# Nanobody substitutions against metallo-beta-lactamase domain-containing protein 1

Target sequence: MSLPRPPPPPPSRPVHTAPLGLSRIPGAPYAVEVLQEGYSRALPDGSTQADGSVTLLRGPRLTLVDTGGALGAGAAAGAAGSPGGAPGDISHVVCTHGHSDHAGNLNLFPGATLLVGFDLSQGEGLYLPHGLGSGAPYPIDPGHVEVLPTPGHTAAHTSVLVRGTALGTVLVAGDLFEREGDEGAWQALSEDPARQERSRRQALALADVVIPGHGPPFRVLRVGGAPSGAGSSQGQPVGGGDTSHP

Starting nanobody, numbered sequentially like the target: QVQLVESGGGLVQPGGSLRLSCAASGFTLSNPNMAWFRQAPGKEREGVSWLLSSIGITTYVDSVKDRFTISRHNANNTVYLQMNMLKPEDTAIYYCAASDKLLWDIDEDAYDYWGQGTQVTVSS

The two are predicted to dock like this:
Amino acid sequence: MSLPRPPPPPPSRPVHTAPLGLSRIPGAPYAVEVLQEGYSRALPDGSTQADGSVTLLRGPRLTLVDTGGALGAGAAAGAAGSPGGAPGDISHVVCTHGHSDHAGNLNLFPGATLLVGFDLSQGEGLYLPHGLGSGAPYPIDPGHVEVLPTPGHTAAHTSVLVRGTALGTVLVAGDLFEREGDEGAWQALSEDPARQERSRRQALALADVVIPGHGPPFRVLRVGGAPSGAGSSQGQPVGGGDTSHP
Amino acid sequence: QVQLVESGGGLVQPGGSLRLSCAASGFTLSNPNMAWFRQAPGKEREGVSWLLSSIGITTYVDSVKDRFTISRHNANNTVYLQMNMLKPEDTAIYYCAASDKLLWDIDEDAYDYWGQGTQVTVSS
């Protein structure tokens, strides 16, 4: 049973976006490679066909973000079997949340450190402490790859931040963003829209590129531009903001 | 006891520069998250710049990007805001804020410690 959706908050500053048009983002020490572009489409019988994005962070701590659904294992299996992507080579698998279209192929990576939402585990059922539930990031590779708590779509939702790529800061968002231009649509899919709106606003303040859960990557464009080319030309506004005081 | 002490505000002509300082002490973390907020007359307080040590990122509100630079001198835990190419709309009370938690949040309610503020006035 969903609660009535609250009215959207007024935007506190404009944020524009544009399609990225690329599935690979070079970088050192990490590159970002979208192995599977997520999608979602309504069918005539009222059901929905969907699968989540599957993203590989290629670098010293090889990381897979989301694994797709169980019946569509191709991208995750490719990561497991490709050069540098064999199951033993993947050091971390992050499922942004525990929905079936994001966590369906965890079994392919038994040797990896696994993060599923706020569950951190290794090996034969070893669960490790972390600070995600209290808002603290989890460092996969400090200064380069961080898991951020981004609650709202689910209470224990996470996104992965990758710094220093050729296009600046990349956020592999999960369903924090369903797709570019998901305004008016994402709220119905959210367990807590007010909390997700806060998470979305925070993400857009940090990221130059967003890889959403069910669509292609998009750029975050900022008024005033970046001197080094982070961000690019003006795109569509993305709303939301909070200006509470101490 | 946590303390934040701002300095460096004043009156400046459009196009000029100022450097604000915020001396921070009493934190349990050696490298707390730090931020600058500002409140213009008749407006709500807004974030300006953040040094999010917990994730290694500095960021800025769009209106000051490329004009303002946040930095930290680690030895004395002092945070600076270098403000260049100042405009009349930058006129505000500037507040230093800090969080002693490993958070990545940019909203002001994530910041538990606040200075008293310093006035910046940009006028011809």

All structures and binding effects here are computed rather than measured, and may be mistaken.

## Round 1: W to F at position 104, D to E at 109, Y to W at 111

In the binder's CDR3, W104 nestles among target P137, L148, P149, T150, Q202, A203 and L206 and hydrogen-bonds to the P149 backbone. Binder D109 forms a salt bridge with target R198, while Y111 makes no lasting contact. The predicted verdict on these substitutions is reduced binding, so the starting sequence remains the working design. The variant cannot be placed reliably. Phenylalanine lacks tryptophan's ring NH, a plausible cost, although the three effects cannot be separated.

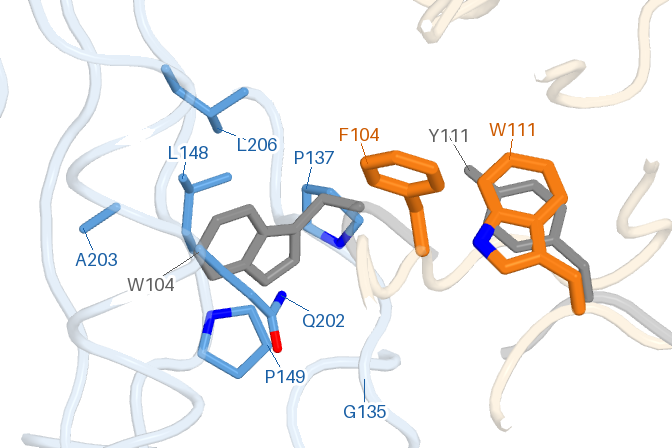
Binder W104F and Y111W overlaid on the earlier pose near target P137, L148 and P149, with old side chains gray, new ones orange and target residues blue. Dashes in these pictures mark polar contacts in a single prediction; a bond that most other predictions lack is treated as absent in the text.

## Round 2: T to M at position 59

Binder T59, in CDR2, hydrogen-bonds to the backbone of target A205 and rests against L206. The modelled effect of methionine here is a probable impairment, and it is dropped. No dependable pose emerges. A long, unbranched side chain may fit poorly against this target helix.

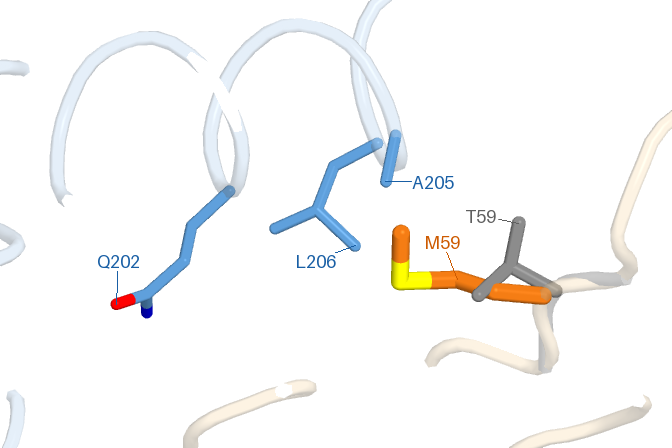
Binder T59M overlaid on the earlier pose, beside target A205 and L206.

## Round 3: I to K at position 57, I to L at 106, E to D at 108

Binder I57 (CDR2) lies against target L161 and R163, I106 (CDR3) meets target Q202, and E108 has no stable partner. Introduced together, these substitutions are a predicted setback for binding and are discarded. The binding mode is uncertain. Lysine may be repelled by R163, but it is not tested alone here.

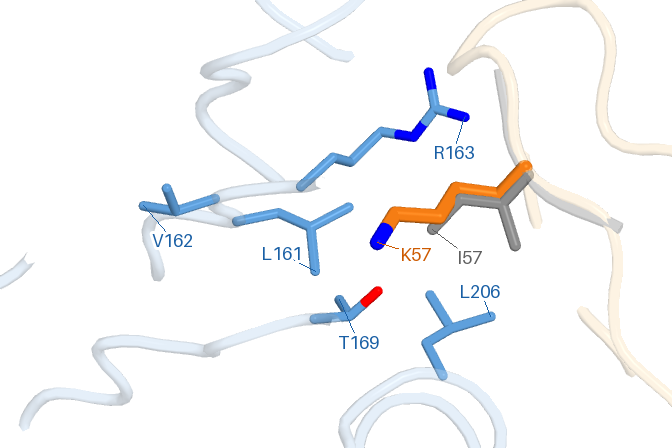
Binder I57K overlaid on the earlier pose, near target L161 and R163.

## Round 4: I to D at position 57, D to K at 105, E to Y at 108

Binder I57 contacts target L161 and R163, and E108 makes no persistent contact. Binder D105 (CDR3) pairs with target R198 and touches Q202. Carrying these substitutions, the modelled complex appears less stable than that of the working design, which stands. No convincing pose is found. Reversing the charge opposite R198 and losing nonpolar bulk at 57 could both contribute.

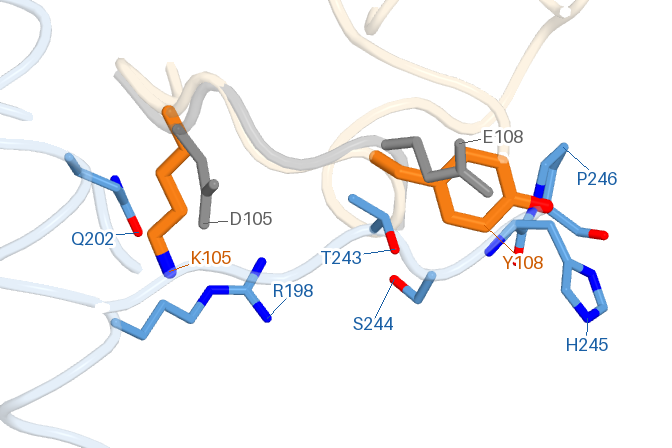
Binder E108Y and D105K overlaid on the earlier pose, with target R198 and Q202.

## Round 5: I to V at position 57

Binder I57 leans on target L161 and R163. In the prediction, valine seems to hurt binding, and isoleucine stays. The variant has no well-defined pose. Valine is only one carbon smaller, which suggests that this position needs enough nonpolar reach to meet the target strand.

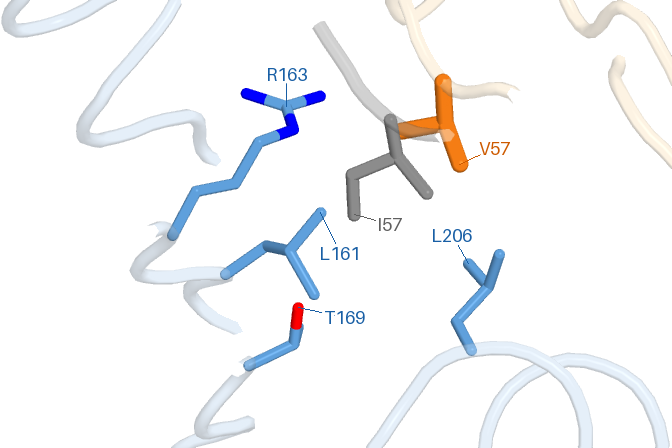
Binder I57V with target L161, R163 and L206.

## Round 6: D to E at position 107

Binder D107 (CDR3) lies against target R198 and forms salt bridges with both R198 and R201. With glutamate introduced, predicted affinity rises, and the variant becomes the working design. E107 still rests against R198 but keeps only the R201 salt bridge. Its extra methylene may allow a more relaxed pairing, although the contacts alone do not explain the gain.

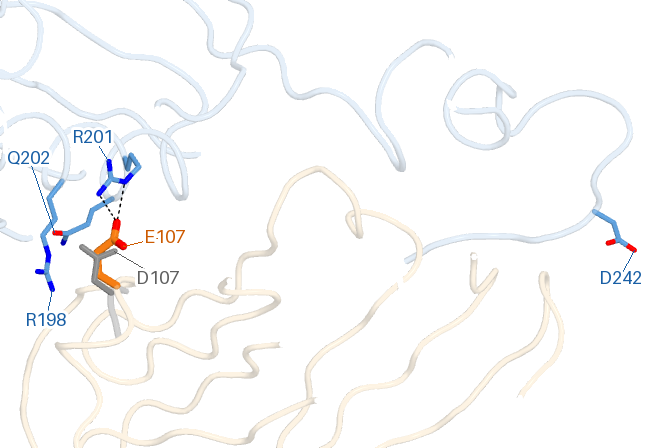
Binder D107E with target R198, R201 and Q202.

## Round 7: I to N at position 55, W to S at 104, D to M at 105

Binder I55 (CDR2) touches target P137 and hydrogen-bonds through its backbone to R163. Binder W104 occupies the pocket around target P149, and D105 engages target R198 and Q202. The computed verdict is sharply reduced binding, and none of the three is kept. No reliable pose results. Removing the large ring, an acid and a nonpolar contact at once probably strips away too much of the interface.

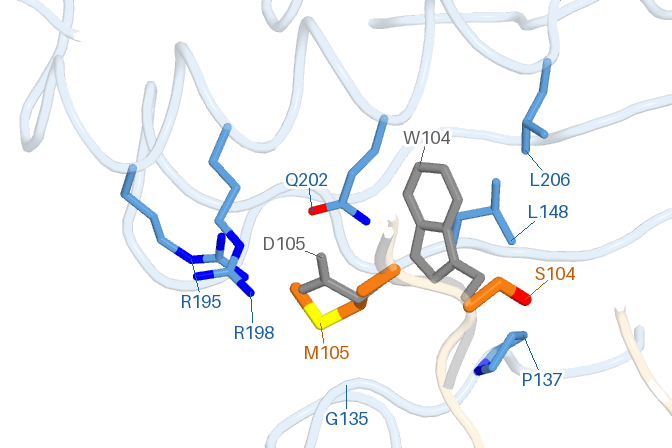
Binder W104S and D105M overlaid on the earlier pose, near target P137, L148 and R198.

## Round 8: L to Q at position 52, D to E at 105, I to M at 106

Binder L52 (CDR2) only grazes target L206, D105 pairs with target R198, and both D105 and I106 touch target Q202. The predicted effect of this set is a probable large impairment, so it is set aside. The pose is unresolved. Charge is preserved, so altered side-chain shape or the added polarity at 52 may be responsible.

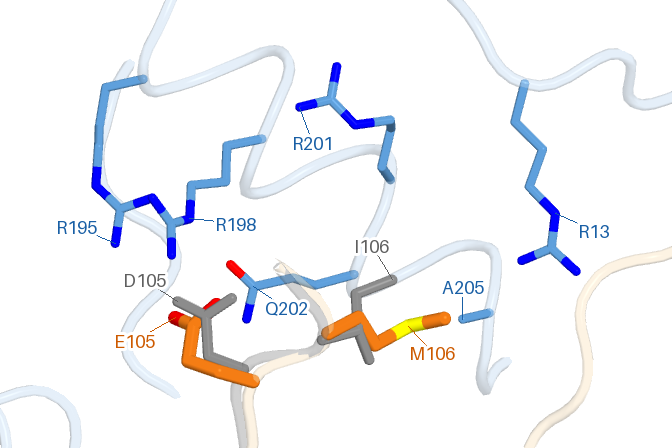
Binder D105E and I106M overlaid on the earlier pose, by target R198 and Q202.

## Round 9: G to D at position 56, L to F at 102, I to V at 106

The backbone of binder G56 (CDR2) hydrogen-bonds to target R163. Binder L102 (CDR3) skims target G135, A136 and P137, and I106 meets target Q202. Together, these substitutions are a major predicted setback for binding, and the working design is unchanged. With no trustworthy pose and no substitution isolated, the cause remains open.

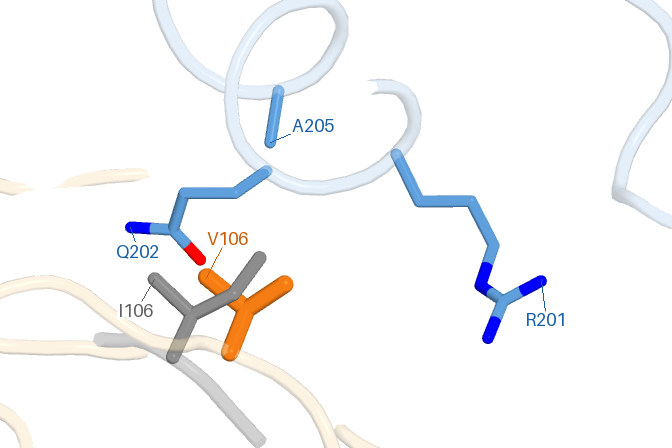
Binder I106V with target R201, Q202 and A205.

## Round 10: D to Q at position 109

Binder D109 forms a salt bridge with target R198. Carrying glutamine, the modelled complex appears far less stable, so aspartate is retained. The variant cannot be positioned with confidence. Glutamine is both neutral and longer, which suggests that R198 favors a short acid here.

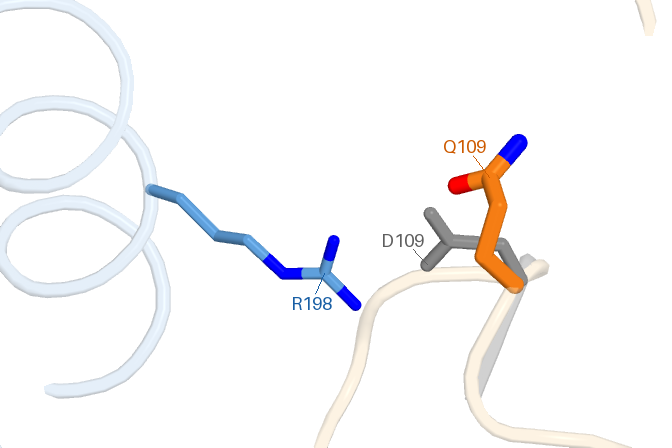
Binder D109Q overlaid on the earlier pose, opposite target R198.

## Round 11: L to F at position 102

Binder L102 brushes the target loop from G135 to P137. In the prediction, phenylalanine alone seems to hurt binding greatly and is not adopted. No settled pose is obtained. The ring may be hard to accommodate in this particular design, but leucine's faint contacts do not account for so large a loss.

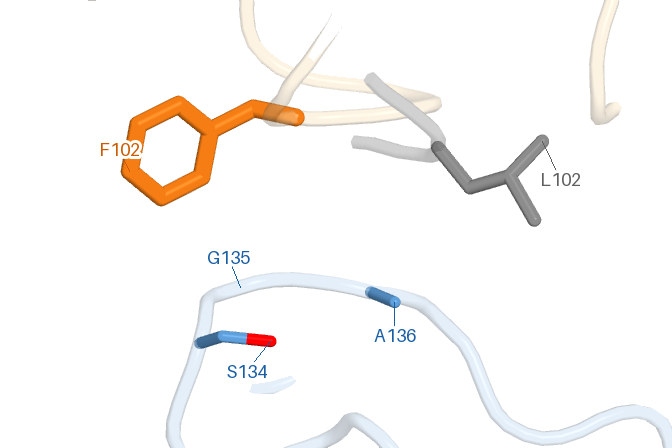
Binder L102F overlaid on the earlier pose, near target S134, G135 and A136.

## Round 12: I to L at position 55

Binder I55 rests on target P137, with a backbone hydrogen bond to R163. With leucine introduced, expected affinity rises, and this variant becomes the working design. The pose shifts, and L55 keeps both interactions while also reaching target E146 and L148. Branching farther from the backbone probably lets it cover more of this surface.

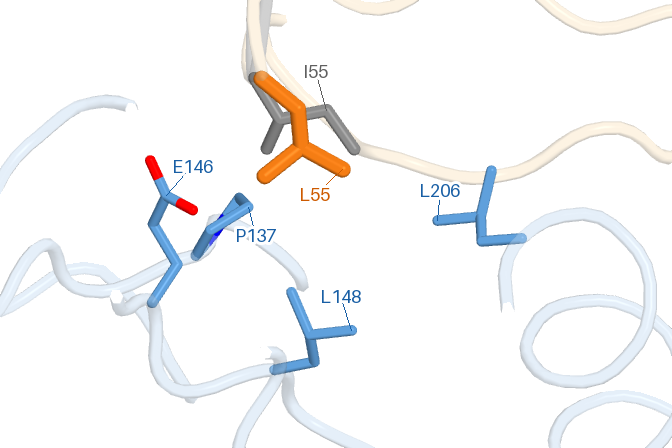
Binder I55L with target P137, E146 and L148, the old binder overlaid on the new pose.

## Round 13: G to S at position 56, I to M at 57, L to D at 103

Binder G56 now only grazes target R163, I57 contacts target R163 and L206, and L103 (CDR3) touches target G135. The predicted verdict is greatly improved binding, and all three substitutions enter the working design.

In a shifted pose, M57 spans target L161, R163 and L206, while S56 and D103 keep their predecessors' contacts. Binder W104 gains a backbone hydrogen bond to target Q202. Methionine's flexible nonpolar reach may suit this patch, but the gain belongs to the combination.

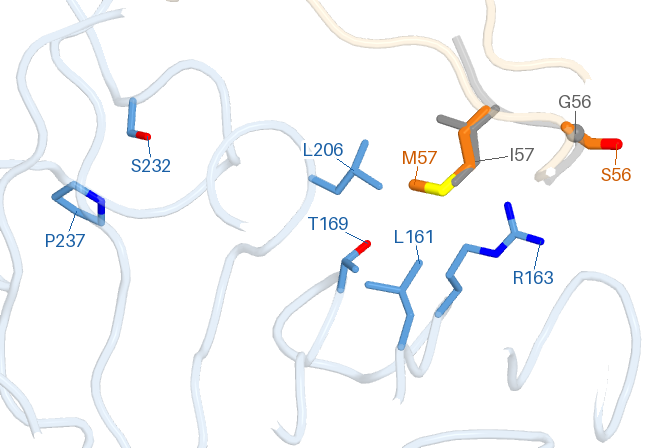
Binder I57M and G56S with target L161, R163 and L206.

## Round 14: M to K at position 57

Binder M57 lies across target L161, R163 and L206. The modelled effect of lysine is a probable impairment, and methionine stays. The pose moves, and K57 still touches R163 and L206 but loses L161. It also brings a positive charge close to R163, so repulsion and poorer packing are likely causes.

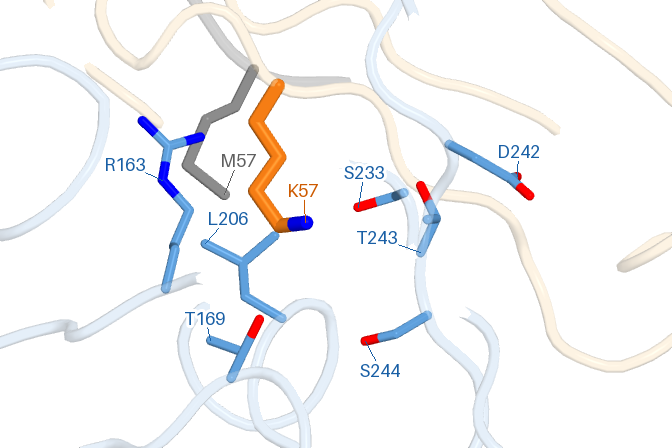
Binder M57K with target R163 and L206.

## Round 15: L to F at position 52, D to E at 109, A to Q at 110

Binder L52 skims target L206, D109 pairs with target R198, and A110 lightly touches that same arginine. These substitutions are a predicted setback for binding and are not carried forward. As the pose shifts, F52 settles against L206 and binder I106 gains target R201 and A205. Q110 remains marginal, and E109 has no stable partner. The lost salt bridge may outweigh the added packing, consistent with round 10.

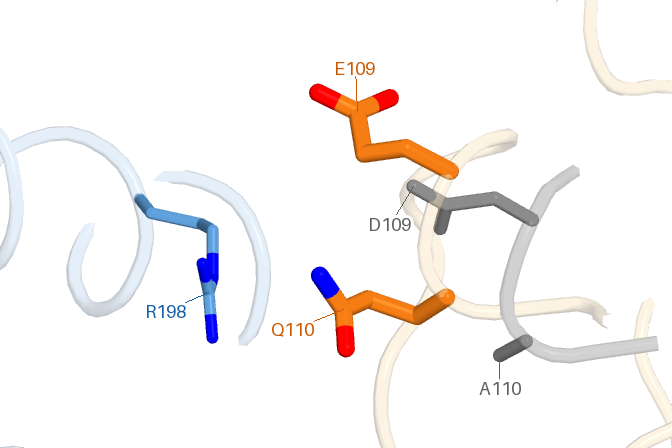
Binder D109E and A110Q with target R198.

## Round 16: L to F at position 102

Binder L102 still just brushes target G135, A136 and P137. Carrying phenylalanine, the modelled complex appears about as stable as that of the working design, which keeps leucine. The pose shifts and F102 presses against A136, while binder D105 loses touch with target Q202, possibly an even trade. The contrast with round 11 suggests that this substitution's effect depends on the rest of the binder.

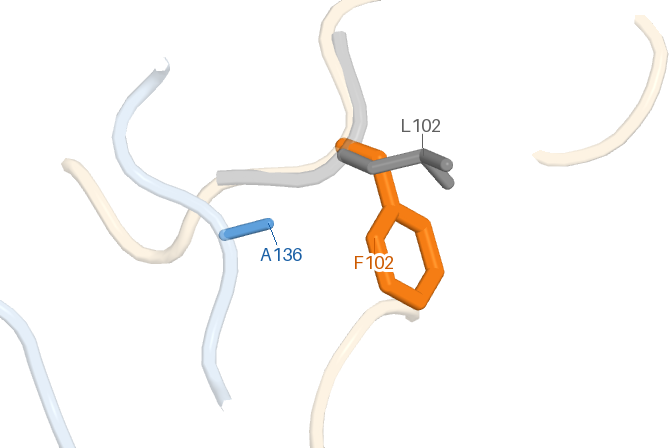
Binder L102F beside target A136.

## Round 17: T to I at position 59

Binder T59 hydrogen-bonds to the target A205 backbone and contacts L206. In the prediction, isoleucine seems roughly binding-neutral, and threonine is retained. In a shifted pose, I59 lies against A205 and L206 without the hydrogen bond, and binder D105 loses its contact with target Q202. Packing may compensate for these losses. Isoleucine shares threonine's branched shape, which the methionine of round 2 lacks.

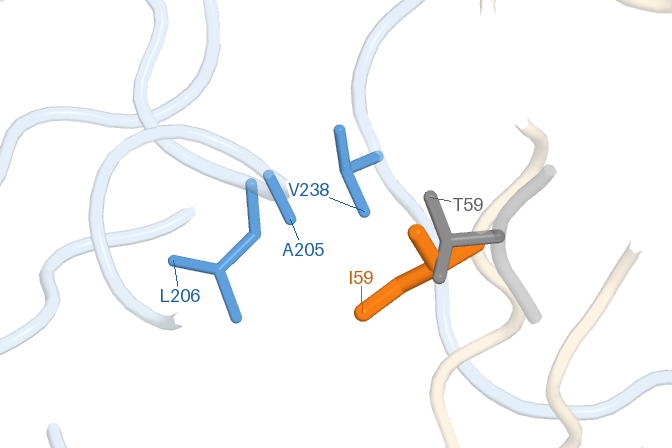
Binder T59I with target A205 and L206.

## What the predictions favor

The best design comes from round 13 and has a confidently modelled interface, with predicted binding far better than at the start. It carries I to L at position 55, G to S at 56, I to M at 57, L to D at 103 and D to E at 107.

Final sequence: QVQLVESGGGLVQPGGSLRLSCAASGFTLSNPNMAWFRQAPGKEREGVSWLLSSLSMTTYVDSVKDRFTISRHNANNTVYLQMNMLKPEDTAIYYCAASDKLDWDIEEDAYDYWGQGTQVTVSS

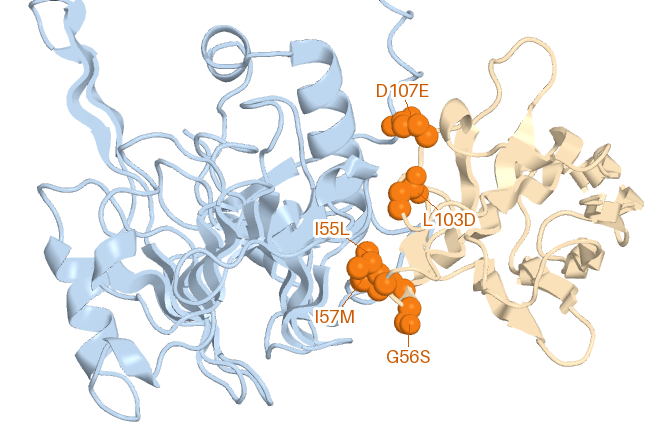
The final complex, with the target pale blue, the binder pale orange and side chains that differ from the start as orange spheres.

In CDR3, the predictions favor tryptophan at binder position 104, filling the pocket between target P137, L148, P149 and the helix bearing Q202 and L206. Its replacements fare poorly, though none is tested alone. Acids face the arginines of that helix, with aspartate at binder positions 105 and 109 for target R198, and glutamate at 107 for R201. Binder I106 rests against target Q202.

In CDR2, they favor nonpolar reach: leucine at 55 for target P137, E146 and L148, and methionine at 57, alongside binder S56 and D103, for target L161, R163 and L206. Position 59 accepts a branched threonine or isoleucine. Framework D62 also pairs with target R13 and R222, but is never varied.

The models argue against lysine or a shortened side chain at 57, methionine at 59, and neutralizing or lengthening the acid at 109. Phenylalanine at 102 brings no predicted gain and can be costly.